Engineer: This site on an HMA domain-containing protein mixes small hydrophobic side chains with charged lysines and glutamates, across helices and a loop. An antibody Fv has to cover the greasy parts while leaving the polar groups a partner or access to water.

The target sequence is: MANITLTVKGMSCMGCVKSVKGVLEAIKGVSKVDVDLASGKTIIEYDAPIDVSVFEKAIDEAGFEVEQ

The starting Fv is: VH: QITLKESGPTLVKPTQTLTLTCSFSGFSLSTSRVWAGWIRQPPGKALEWLALINHDDEKHHTTSLKTRLTISKDTSKNQVVLTMTNMDPVDTATYYCARTGEGASYWYDRFAIWGQGTTVTVSS VL: ELVLTQPPSVSAAPGQKVTISCSGSSSNFEYLAVSWYQQLPGTAPKLLIYDDNKRPSGIPDRFSGSKSGTSATLGITGLQTGDEADYYCGTVDMIGSVAVFGGGTELTVL

Structure prediction before any mutation:
Amino acid sequence: MANITLTVKGMSCMGCVKSVKGVLEAIKGVSKVDVDLASGKTIIEYDAPIDVSVFEKAIDEAGFEVEQ
Amino acid sequence: QITLKESGPTLVKPTQTLTLTCSFSGFSLSTSRVWAGWIRQPPGKALEWLALINHDDEKHHTTSLKTRLTISKDTSKNQVVLTMTNMDPVDTATYYCARTGEGASYWYDRFAIWGQGTTVTVSS
Amino acid sequence: ELVLTQPPSVSAAPGQKVTISCSGSSSNFEYLAVSWYQQLPGTAPKLLIYDDNKRPSGIPDRFSGSKSGTSATLGITGLQTGDEADYYCGTVDMIGSVAVFGGGTELTVL
């Protein structure tokens, strides 16, 4: 069981939050995603080895960007 | 024991609105962290997902029918309702309600429990 | 939009093994979980496999699943005449159609 926190840029409304949450929850091994709209803080819980680049790609495909 | 039961008209005319109800027993829509929704199957053809709704009232609809579909729930009756406008003979199908399992990492990716289905014919 | 492609039909004799493939049209399919459903004639679909390779309670271990890259496979060993059915793969892809099914595979036991 692992936990990672990413900062997602470009979210302006709860619709954006739902989109980011949805694409991350669809990844095999992901069990929970918490997104804070105000800060962009995105906490991902997962139970399989997953490269961070998988999360970054999913966020990018949803139209958003992970802060470096 | 968890059961799902579809109900609604079996015959509708073209242009009419179809309303289907899925009644749940053995669990509560208000407290269970599951997705419930609708899948249809035209005679002799493949399964086609239509819509999903969860305990937080989050909703998804298949893109091709989004303007025609409404999904809602009535937690006091433990029911999920699908409304589909402007019915056409090509919408003739068996309509299933289904629910995801609990306790899995992937809340959307499996339909663990299905109703028996209800066949809807669209004909003038 | 993700499309899942299955062969339209497969056949094998009783006691033999058969495999049914499910190919995803986009690379993100590699990271998605796959489920398999059995639909016996005149009945609702029934979940056989979830999370690529896990069996729900009550599903015998002669049903198996695997996934590699953009291809998933359902395996059935010890084939029985009662296994004649349509088999569907499915997944969730939040980019485009949320829940996606393959076109189905008709299994004939000869």
């Amino acid at each position: 069981m692992a936990n990672i926190t990413l900062t997602v840029k470009g979210m302006s409304c709860m619709g954006c939050v739902k989109s980011v949450k949805g694409v991350l929850e669809a990844i095999k091994g992901v069990s929970k995603v918490d997104v804070d709209l105000a800060s962009g803080k995105t906490i991902i819980e997962y139970d399989a080895p997953i490269d961070v680049s998988v999360f970054e790609k999913a966020i990018d495909e949803a139209g958003f960007e992970v802060e470096q | 024991q968890i059961t799902l039961k579809e109900s609604g008209p079996t015959l509708v005319k073209p242009t009419q609105t179809l309303t289907l109800t899925c009644s749940f027993s053995g669990f509560s829509l208000s407290t269970s962290r599951v997705w419930a929704g609708w899948i249809r199957q035209p005679p002799g053809k493949a399964l086609e997902w239509l819509a999903l709704i969860n305990h937080d009232d989050e909703k998804h609809h298949t893109t091709s029918l989004k303007t025609r579909l409404t999904i809602s729930k009535d937690t006091s009756k433990n029911q999920v309702v699908l409304t589909m406008t402007n019915m056409d003979p090509v919408d003739t199908a068996t309509y299933y309600c289904a629910r995801t399992g609990e306790g899995a990492s992937y809340w959307y990716d499996r339909f663990a429990i299905w109703g028996q289905g209800t066949t809807v014919t669209v004909s003038s | 939009e993700l499309v899942l492609t299955q062969p339209p039909s497969v056949s094998a004799a009783p006691g033999q093994k058969v495999t049914i493939s499910c190919s995803g049209s986009s690379s993100n399919f590699e990271y998605l979980a796959v489920s398999w459903y059995q639909q016996l004639p005149g009945t609702a679909p029934k979940l056989l496999i979830y999370d690529d390779n896990k069996r729900p309670s009550g599903i015998p271990d002669r049903f198996s699943g695997s996934k590699s890259g953009t291809s998933a496979t359902l395996g059935i060993t010890g084939l029985q005449t009662g296994d004649e059915a349509d088999y569907y793969c499915g997944t969730v892809d939040m980019i485009g159609s949320v829940a996606v099914f393959g076109g189905g595979t008709e299994l004939t036991v000869l």

Analyst: Every structure and shift in binding here comes from prediction, not measurement. Residues are numbered sequentially along each chain, without an antibody scheme. At the start, target Lys28 makes a backbone hydrogen bond with light-chain Tyr31 and a salt bridge with light-chain Asp52, while light-chain Met94 and Ile95 rest against the helices. Each design is compared with the template, the best one so far.

Engineer: What happens with glycine in place of heavy-chain Tyr106 and tyrosine in place of light-chain Ala33?

Analyst: The design is predicted to bind more weakly. In the template, Tyr106 in CDR-H3 lies against target Ile27, Lys28 and Gly29, and Ala33 in CDR-L1 touches the same lysine. The variant has no reliable pose, and neither substitution can be blamed alone.

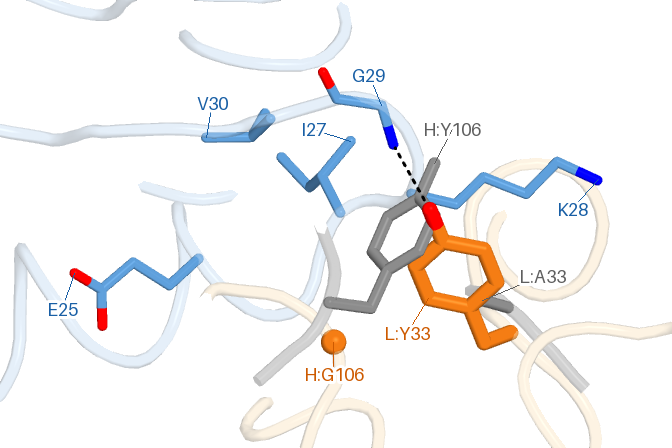
Glycine in place of heavy-chain Tyr106 and tyrosine in place of light-chain Ala33, with old side chains gray, new ones orange, and target residues including Ile27, Lys28 and Gly29 blue. Only one of the repeated predictions is pictured each time, with dashes for its possible hydrogen bonds; a bond that most other predictions lack is treated as absent in the text.

Engineer: And arginine in place of heavy-chain Ser105?

Analyst: Predicted binding is about the same, so the template stays. This CDR-H3 serine touches target Ser31. The arginine design cannot be placed with confidence, so what the longer, charged side chain reaches is unknown.

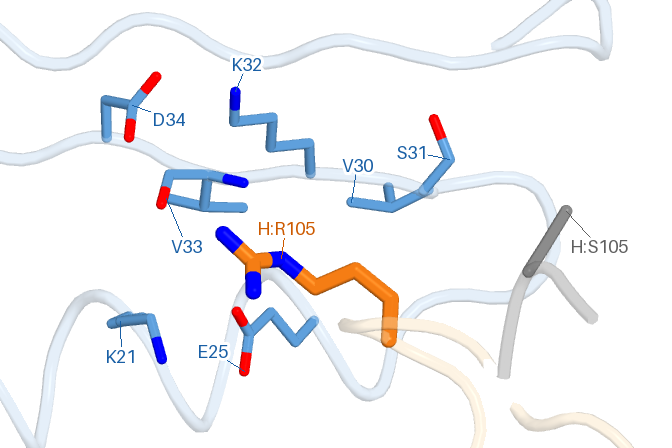
Arginine in place of heavy-chain Ser105, laid onto the template's pose near target Glu25, Ser31 and Asp34.

Engineer: What about tryptophan in place of light-chain Ser27?

Analyst: The modelled interface improves, and this becomes the template. The CDR-L1 serine hydrogen-bonds to target Lys57, whereas tryptophan spreads across target Lys57, Ala58 and Glu61. Lysine and glutamate have nonpolar stems beneath their charged tips, and covering those with a broad ring plausibly outweighs the serine's bond. Light-chain Met94 also gains contact with target Ala26.

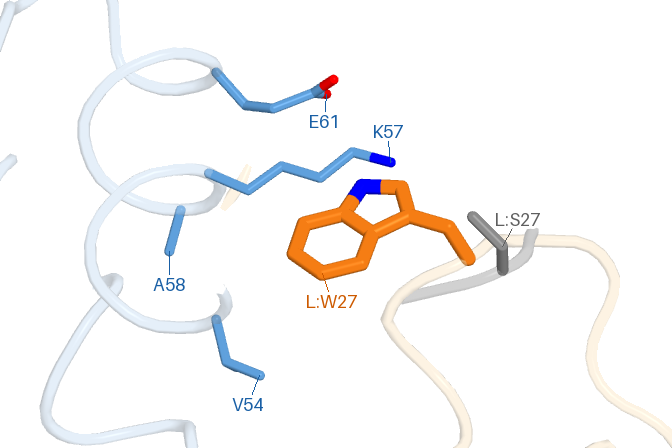
Tryptophan in place of light-chain Ser27, beside target Val54, Lys57, Ala58 and Glu61.

Engineer: How does serine in place of light-chain Gly96 fare?

Analyst: It is predicted to bind more tightly and is carried forward. Neither residue at this CDR-L3 position keeps a steady hold on the target, but other contacts shift. Light-chain Met94 gains target Ile27 and Ala58 and leaves Gly22. Light-chain Trp27 loses target Ala58, and light-chain Ile95 loses target Val23. Serine is less flexible than glycine and may settle the loop so that the methionine sits better.

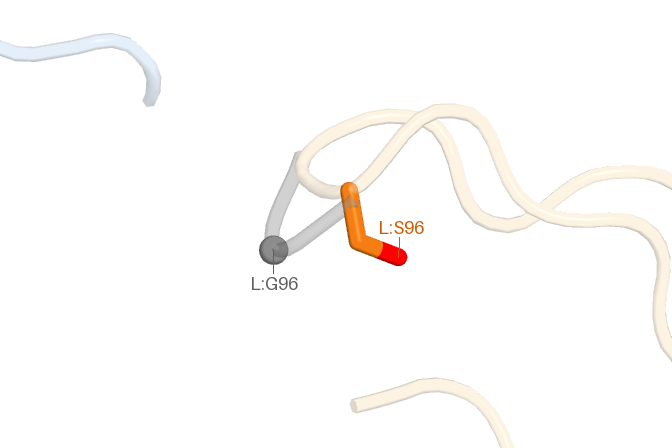
Serine in place of light-chain Gly96, with no target residue near enough to draw.

Engineer: And aspartate in place of light-chain Asn53?

Analyst: The modelled interface is essentially unchanged, and asparagine stays. Neither side chain at this CDR-L2 position consistently meets the target, which may be why the added charge matters little.

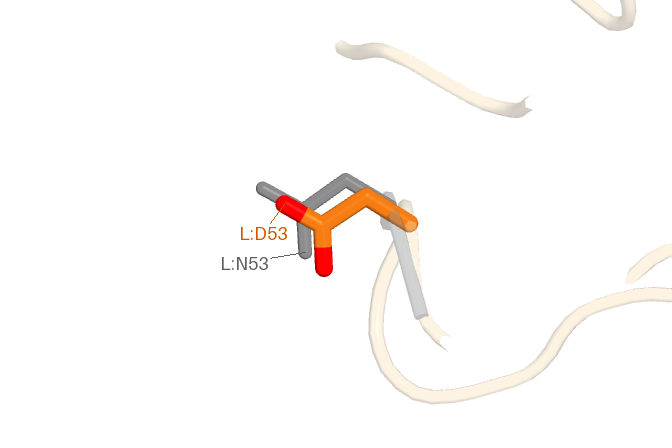
Aspartate in place of light-chain Asn53, with no target residue in drawing range.

Engineer: What does valine in place of light-chain Met94 do?

Analyst: The design is far less likely to bind, by the model. Met94 reaches from CDR-L3 into a hydrophobic patch formed by target Val23, Ala26, Ile27 and Ala58. Valine is shorter and branches close to the backbone, so it probably cannot span that patch, though there is no trustworthy pose to confirm it.

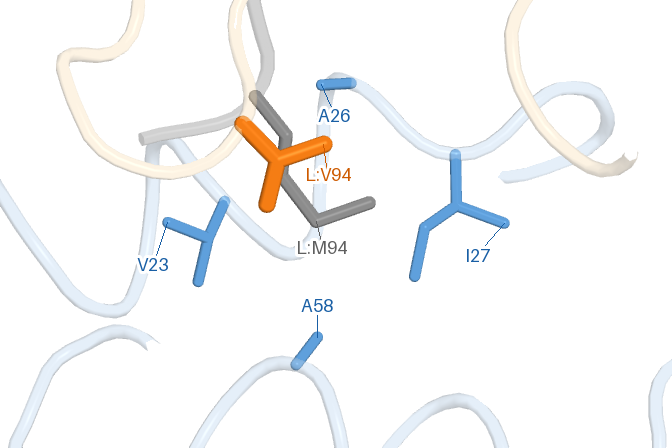
Valine in place of light-chain Met94, with target Val23, Ala26, Ile27 and Ala58.

Engineer: Glycine in place of light-chain Leu32?

Analyst: The modelled interface deteriorates. This CDR-L1 leucine rests on target Ala26, while glycine only grazes Ala26 and Lys28. Light-chain Trp27 gains target Val23 but loses the hydrogen bond it makes to target Glu61 in the current template, and light-chain Met94 loses target Ala58. Heavy-chain Lys59 gains a backbone hydrogen bond with target Lys18, but heavy-chain Glu58 approaches the like-charged target Glu25. Such scattered changes suggest that the leucine helps seat the whole Fv.

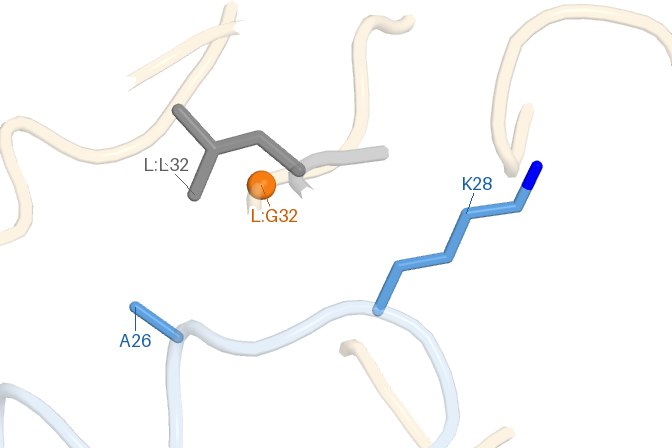
Glycine in place of light-chain Leu32, near target Ala26 and Lys28.

Engineer: What about phenylalanine in place of heavy-chain Tyr106, with lysine in place of light-chain Glu30?

Analyst: Predicted binding holds level, and neither is kept. In this template Tyr106 leans on target Glu25, while phenylalanine has no lasting contact. Light-chain position 30 has none with either charge. The hydrogen bond from light-chain Trp27 to target Glu61 also disappears, so losing that bond need not be costly.

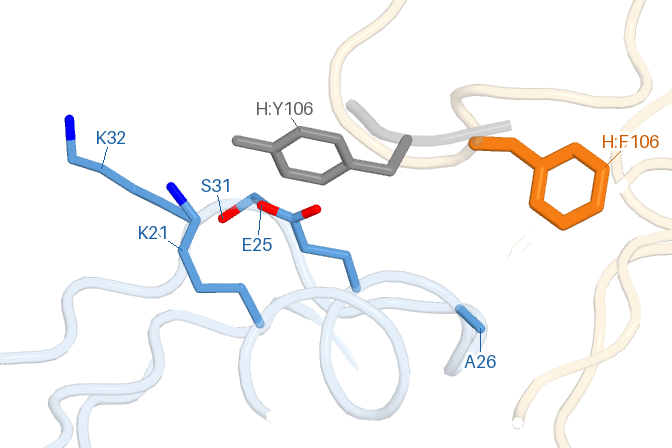
Phenylalanine in place of heavy-chain Tyr106, near target Lys21, Glu25 and Ala26.

Engineer: And glycine in place of light-chain Ala33?

Analyst: This design is predicted to bind more weakly. Alanine sits against target Lys28, which glycine hardly reaches, and light-chain Trp27 again loses its bond to target Glu61. The missing methyl group may cost both packing and loop stiffness.

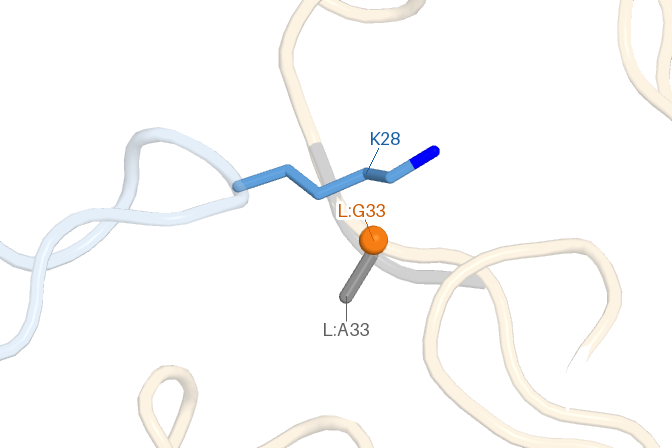
Glycine in place of light-chain Ala33, beside target Lys28.

Engineer: What follows from phenylalanine in place of light-chain Ser97?

Analyst: The modelled interface deteriorates sharply. This CDR-L3 serine just brushes target Gly22, where the lack of a side chain exposes the helix backbone. A rigid aromatic ring may not fit there, but without a dependable pose that remains an inference.

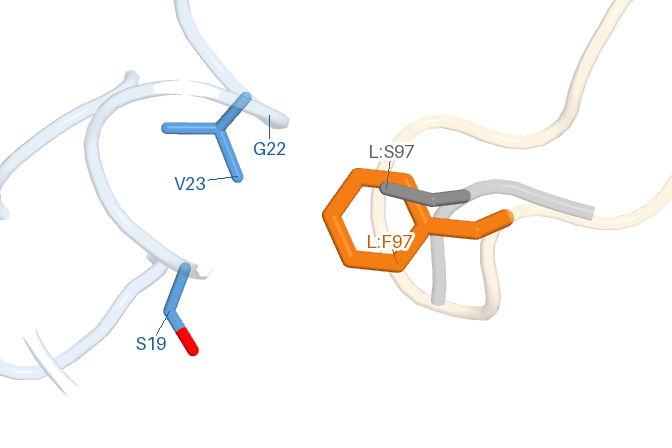
Phenylalanine in place of light-chain Ser97, near target Ser19, Gly22 and Val23.

Engineer: Now serine in place of light-chain Trp27, with alanine in place of light-chain Val92?

Analyst: Binding is predicted to be much weaker. In the template, Trp27 covers target Lys57 and Glu61 and hydrogen-bonds to the latter, while Val92 in CDR-L3 touches target Ala26. Both substitutions remove nonpolar bulk, but the pose is uncertain and this design cannot separate their effects.

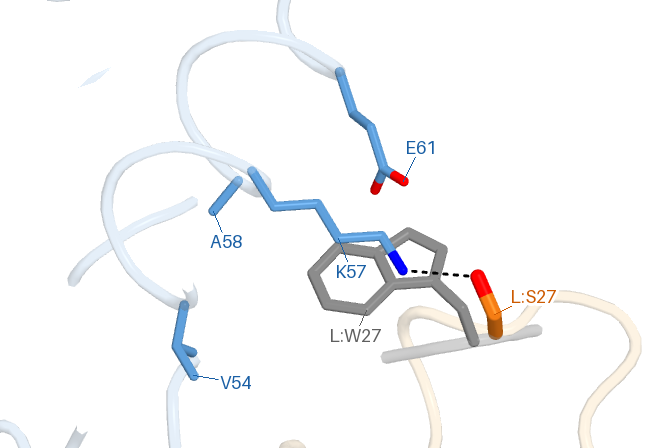
Serine in place of light-chain Trp27, with target Val54, Lys57, Ala58 and Glu61.

Engineer: Valine in place of light-chain Ile95?

Analyst: By the model, it is about as likely to bind, and isoleucine stays. Ile95 lies against target Glu61, whereas valine only skims target Val23 and Glu61. That packing seems to contribute little.

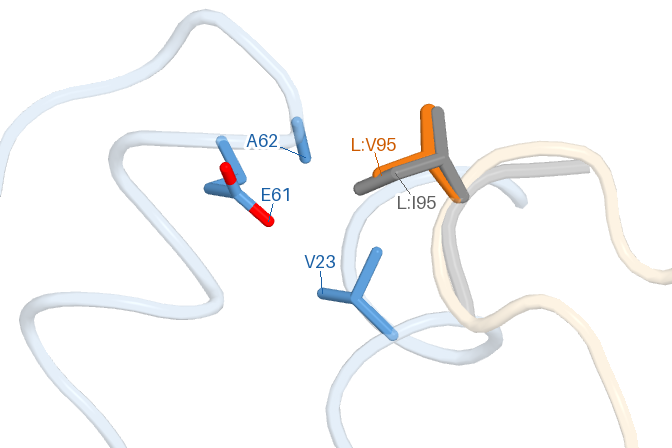
Valine in place of light-chain Ile95, near target Val23, Glu61 and Ala62.

Engineer: How about leucine in place of light-chain Ala33?

Analyst: The model makes this design far less likely to bind and gives it no reliable pose. Alanine already meets target Lys28, so leucine may crowd a lysine that light-chain Tyr31 and Asp52 also hold. With glycine faring poorly too, the space seems suited to a methyl group.

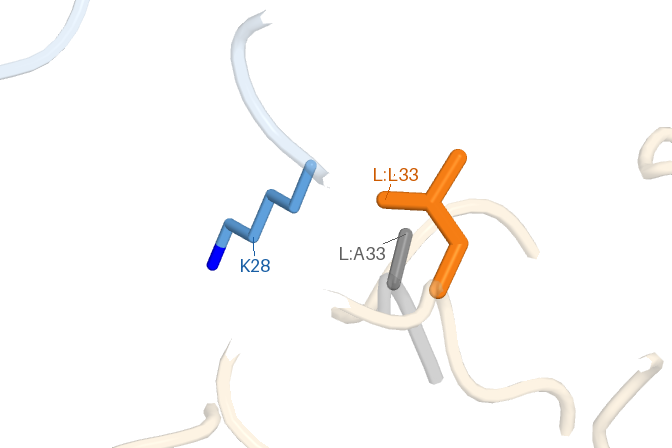
Leucine in place of light-chain Ala33, beside target Lys28.

Engineer: And leucine in place of light-chain Met94?

Analyst: It is predicted to bind far more weakly. Leucine resembles methionine in size and greasiness, yet no convincing pose replaces the fit against target Val23, Ala26, Ile27 and Ala58. Together with valine, this suggests that the patch needs a flexible, unbranched side chain, and that hydrophobicity alone is insufficient.

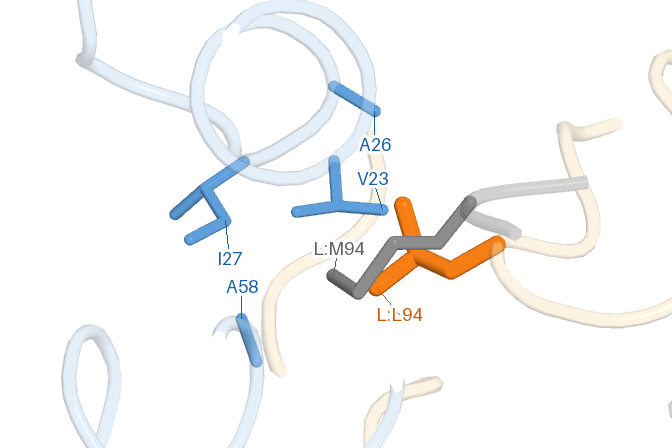
Leucine in place of light-chain Met94, with target Val23, Ala26, Ile27 and Ala58.

Engineer: What about histidine in place of heavy-chain Tyr106, with glutamine in place of light-chain Ser97?

Analyst: The modelled interface improves, and both enter the template. Where tyrosine rests on target Glu25, histidine hydrogen-bonds to that residue's backbone and touches target Lys28. Where serine hardly reaches target Gly22, glutamine lies against it and hydrogen-bonds to its backbone. Giving partners to exposed backbone plausibly explains the gain, although neither substitution can take the credit alone.

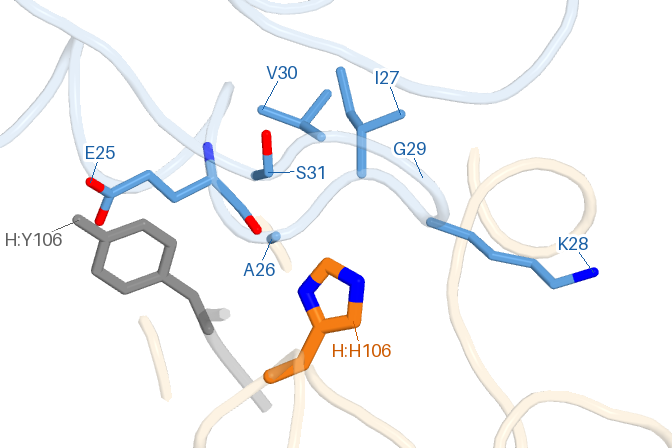
Histidine in place of heavy-chain Tyr106, along target Glu25 through Ser31.

Engineer: Leucine in place of heavy-chain Tyr108?

Analyst: The design is less likely to bind, by the model. This CDR-H3 tyrosine touches target Ala26 and hydrogen-bonds to its backbone, while leucine has no hydroxyl and makes no persistent contact. Heavy-chain His106 gains packing against target Glu25, and target Lys28 gains packing with light-chain Ala33 and a backbone hydrogen bond with light-chain Asp51, but these apparently do not compensate.

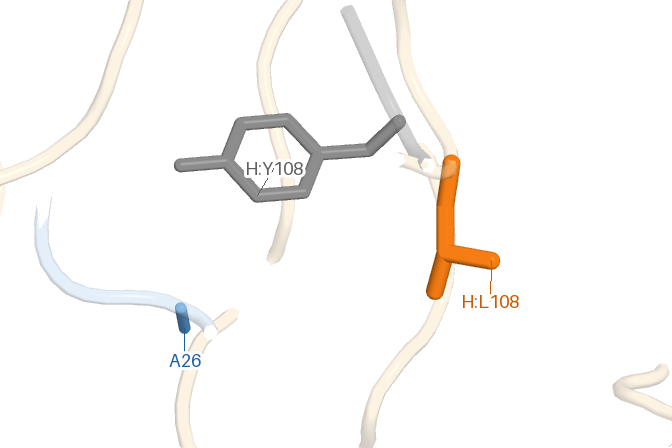
Leucine in place of heavy-chain Tyr108, near target Ala26.

Engineer: What does serine in place of light-chain Trp27 do on its own?

Analyst: Predicted binding weakens. Serine hydrogen-bonds to target Lys57, and light-chain Asn28 picks up a bond to target Glu61, but the ring no longer covers those two target residues. Light-chain Met94 also loses target Ile27. Since hydrogen bonds remain, packing is probably the tryptophan's main contribution. The larger drop when light-chain Val92 changes too hints that the valine matters, though the templates differ.

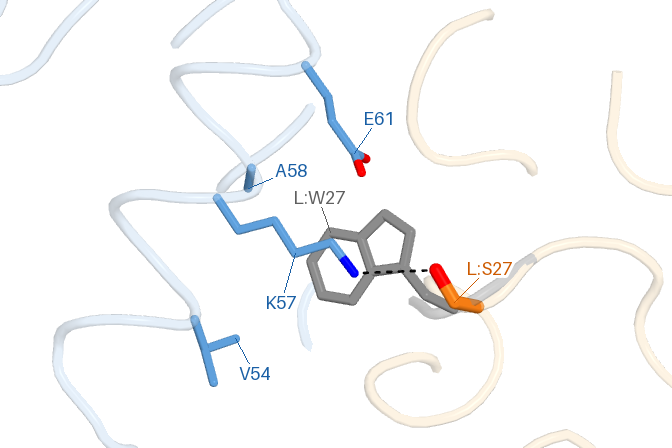
Serine in place of light-chain Trp27, beside target Val54, Lys57, Ala58 and Glu61.

Engineer: And methionine in place of light-chain Gln97?

Analyst: The modelled interface deteriorates, so glutamine stays. Methionine touches target Gly22 and Val23 but lacks the hydrogen bond to the Gly22 backbone, and light-chain Ile95 loses target Glu61. The two side chains have similar reach, which points to glutamine's amide as the useful feature.

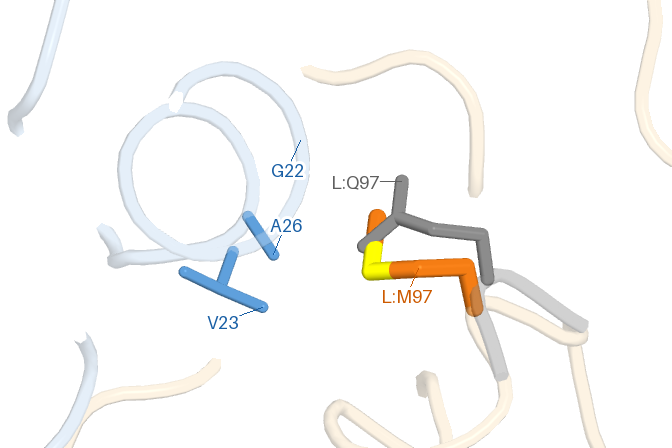
Methionine in place of light-chain Gln97, near target Gly22, Val23 and Ala26.

Engineer: Which design comes out best overall?

Analyst: It has tryptophan in place of Ser27, serine in place of Gly96 and glutamine in place of Ser97 in the light chain, plus histidine in place of heavy-chain Tyr106. By the model, it is far more likely to bind than the start, and its interface is predicted with confidence.

Its sequence is: VH: QITLKESGPTLVKPTQTLTLTCSFSGFSLSTSRVWAGWIRQPPGKALEWLALINHDDEKHHTTSLKTRLTISKDTSKNQVVLTMTNMDPVDTATYYCARTGEGASHWYDRFAIWGQGTTVTVSS VL: ELVLTQPPSVSAAPGQKVTISCSGSSWNFEYLAVSWYQQLPGTAPKLLIYDDNKRPSGIPDRFSGSKSGTSATLGITGLQTGDEADYYCGTVDMISQVAVFGGGTELTVL

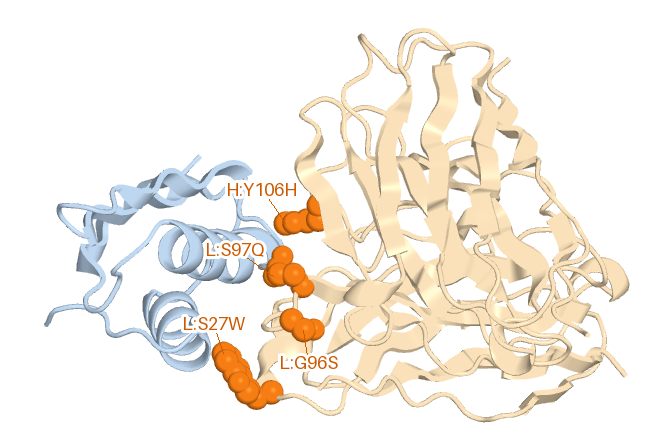
The whole final complex, with the target pale blue, the binder pale orange and side chains that differ from the start as orange spheres.

Engineer: So what does this target want from a binder?

Analyst: The predictions favor closely fitted nonpolar packing bordered by hydrogen bonds to the target's backbone. In the light chain, that means methionine at 94 for target Val23, Ile27 and Ala58, a broad ring at 27 over target Lys57 and Glu61, and leucine at 32 against target Ala26. They also favor alanine at light-chain 33 and serine over glycine at 96. Light-chain Tyr31 and Asp52 still hold target Lys28, though no substitution tests them.

The backbone of target Gly22, Glu25 and Ala26 finds polar partners in light-chain Gln97, heavy-chain His106 and heavy-chain Tyr108 respectively, with the histidine supported only as part of a pair. The predictions disfavor leucine at heavy-chain 108 and, in the light chain, branched residues at 94, glycine at 32 or 33, added bulk at 33 and large nonpolar side chains at 97.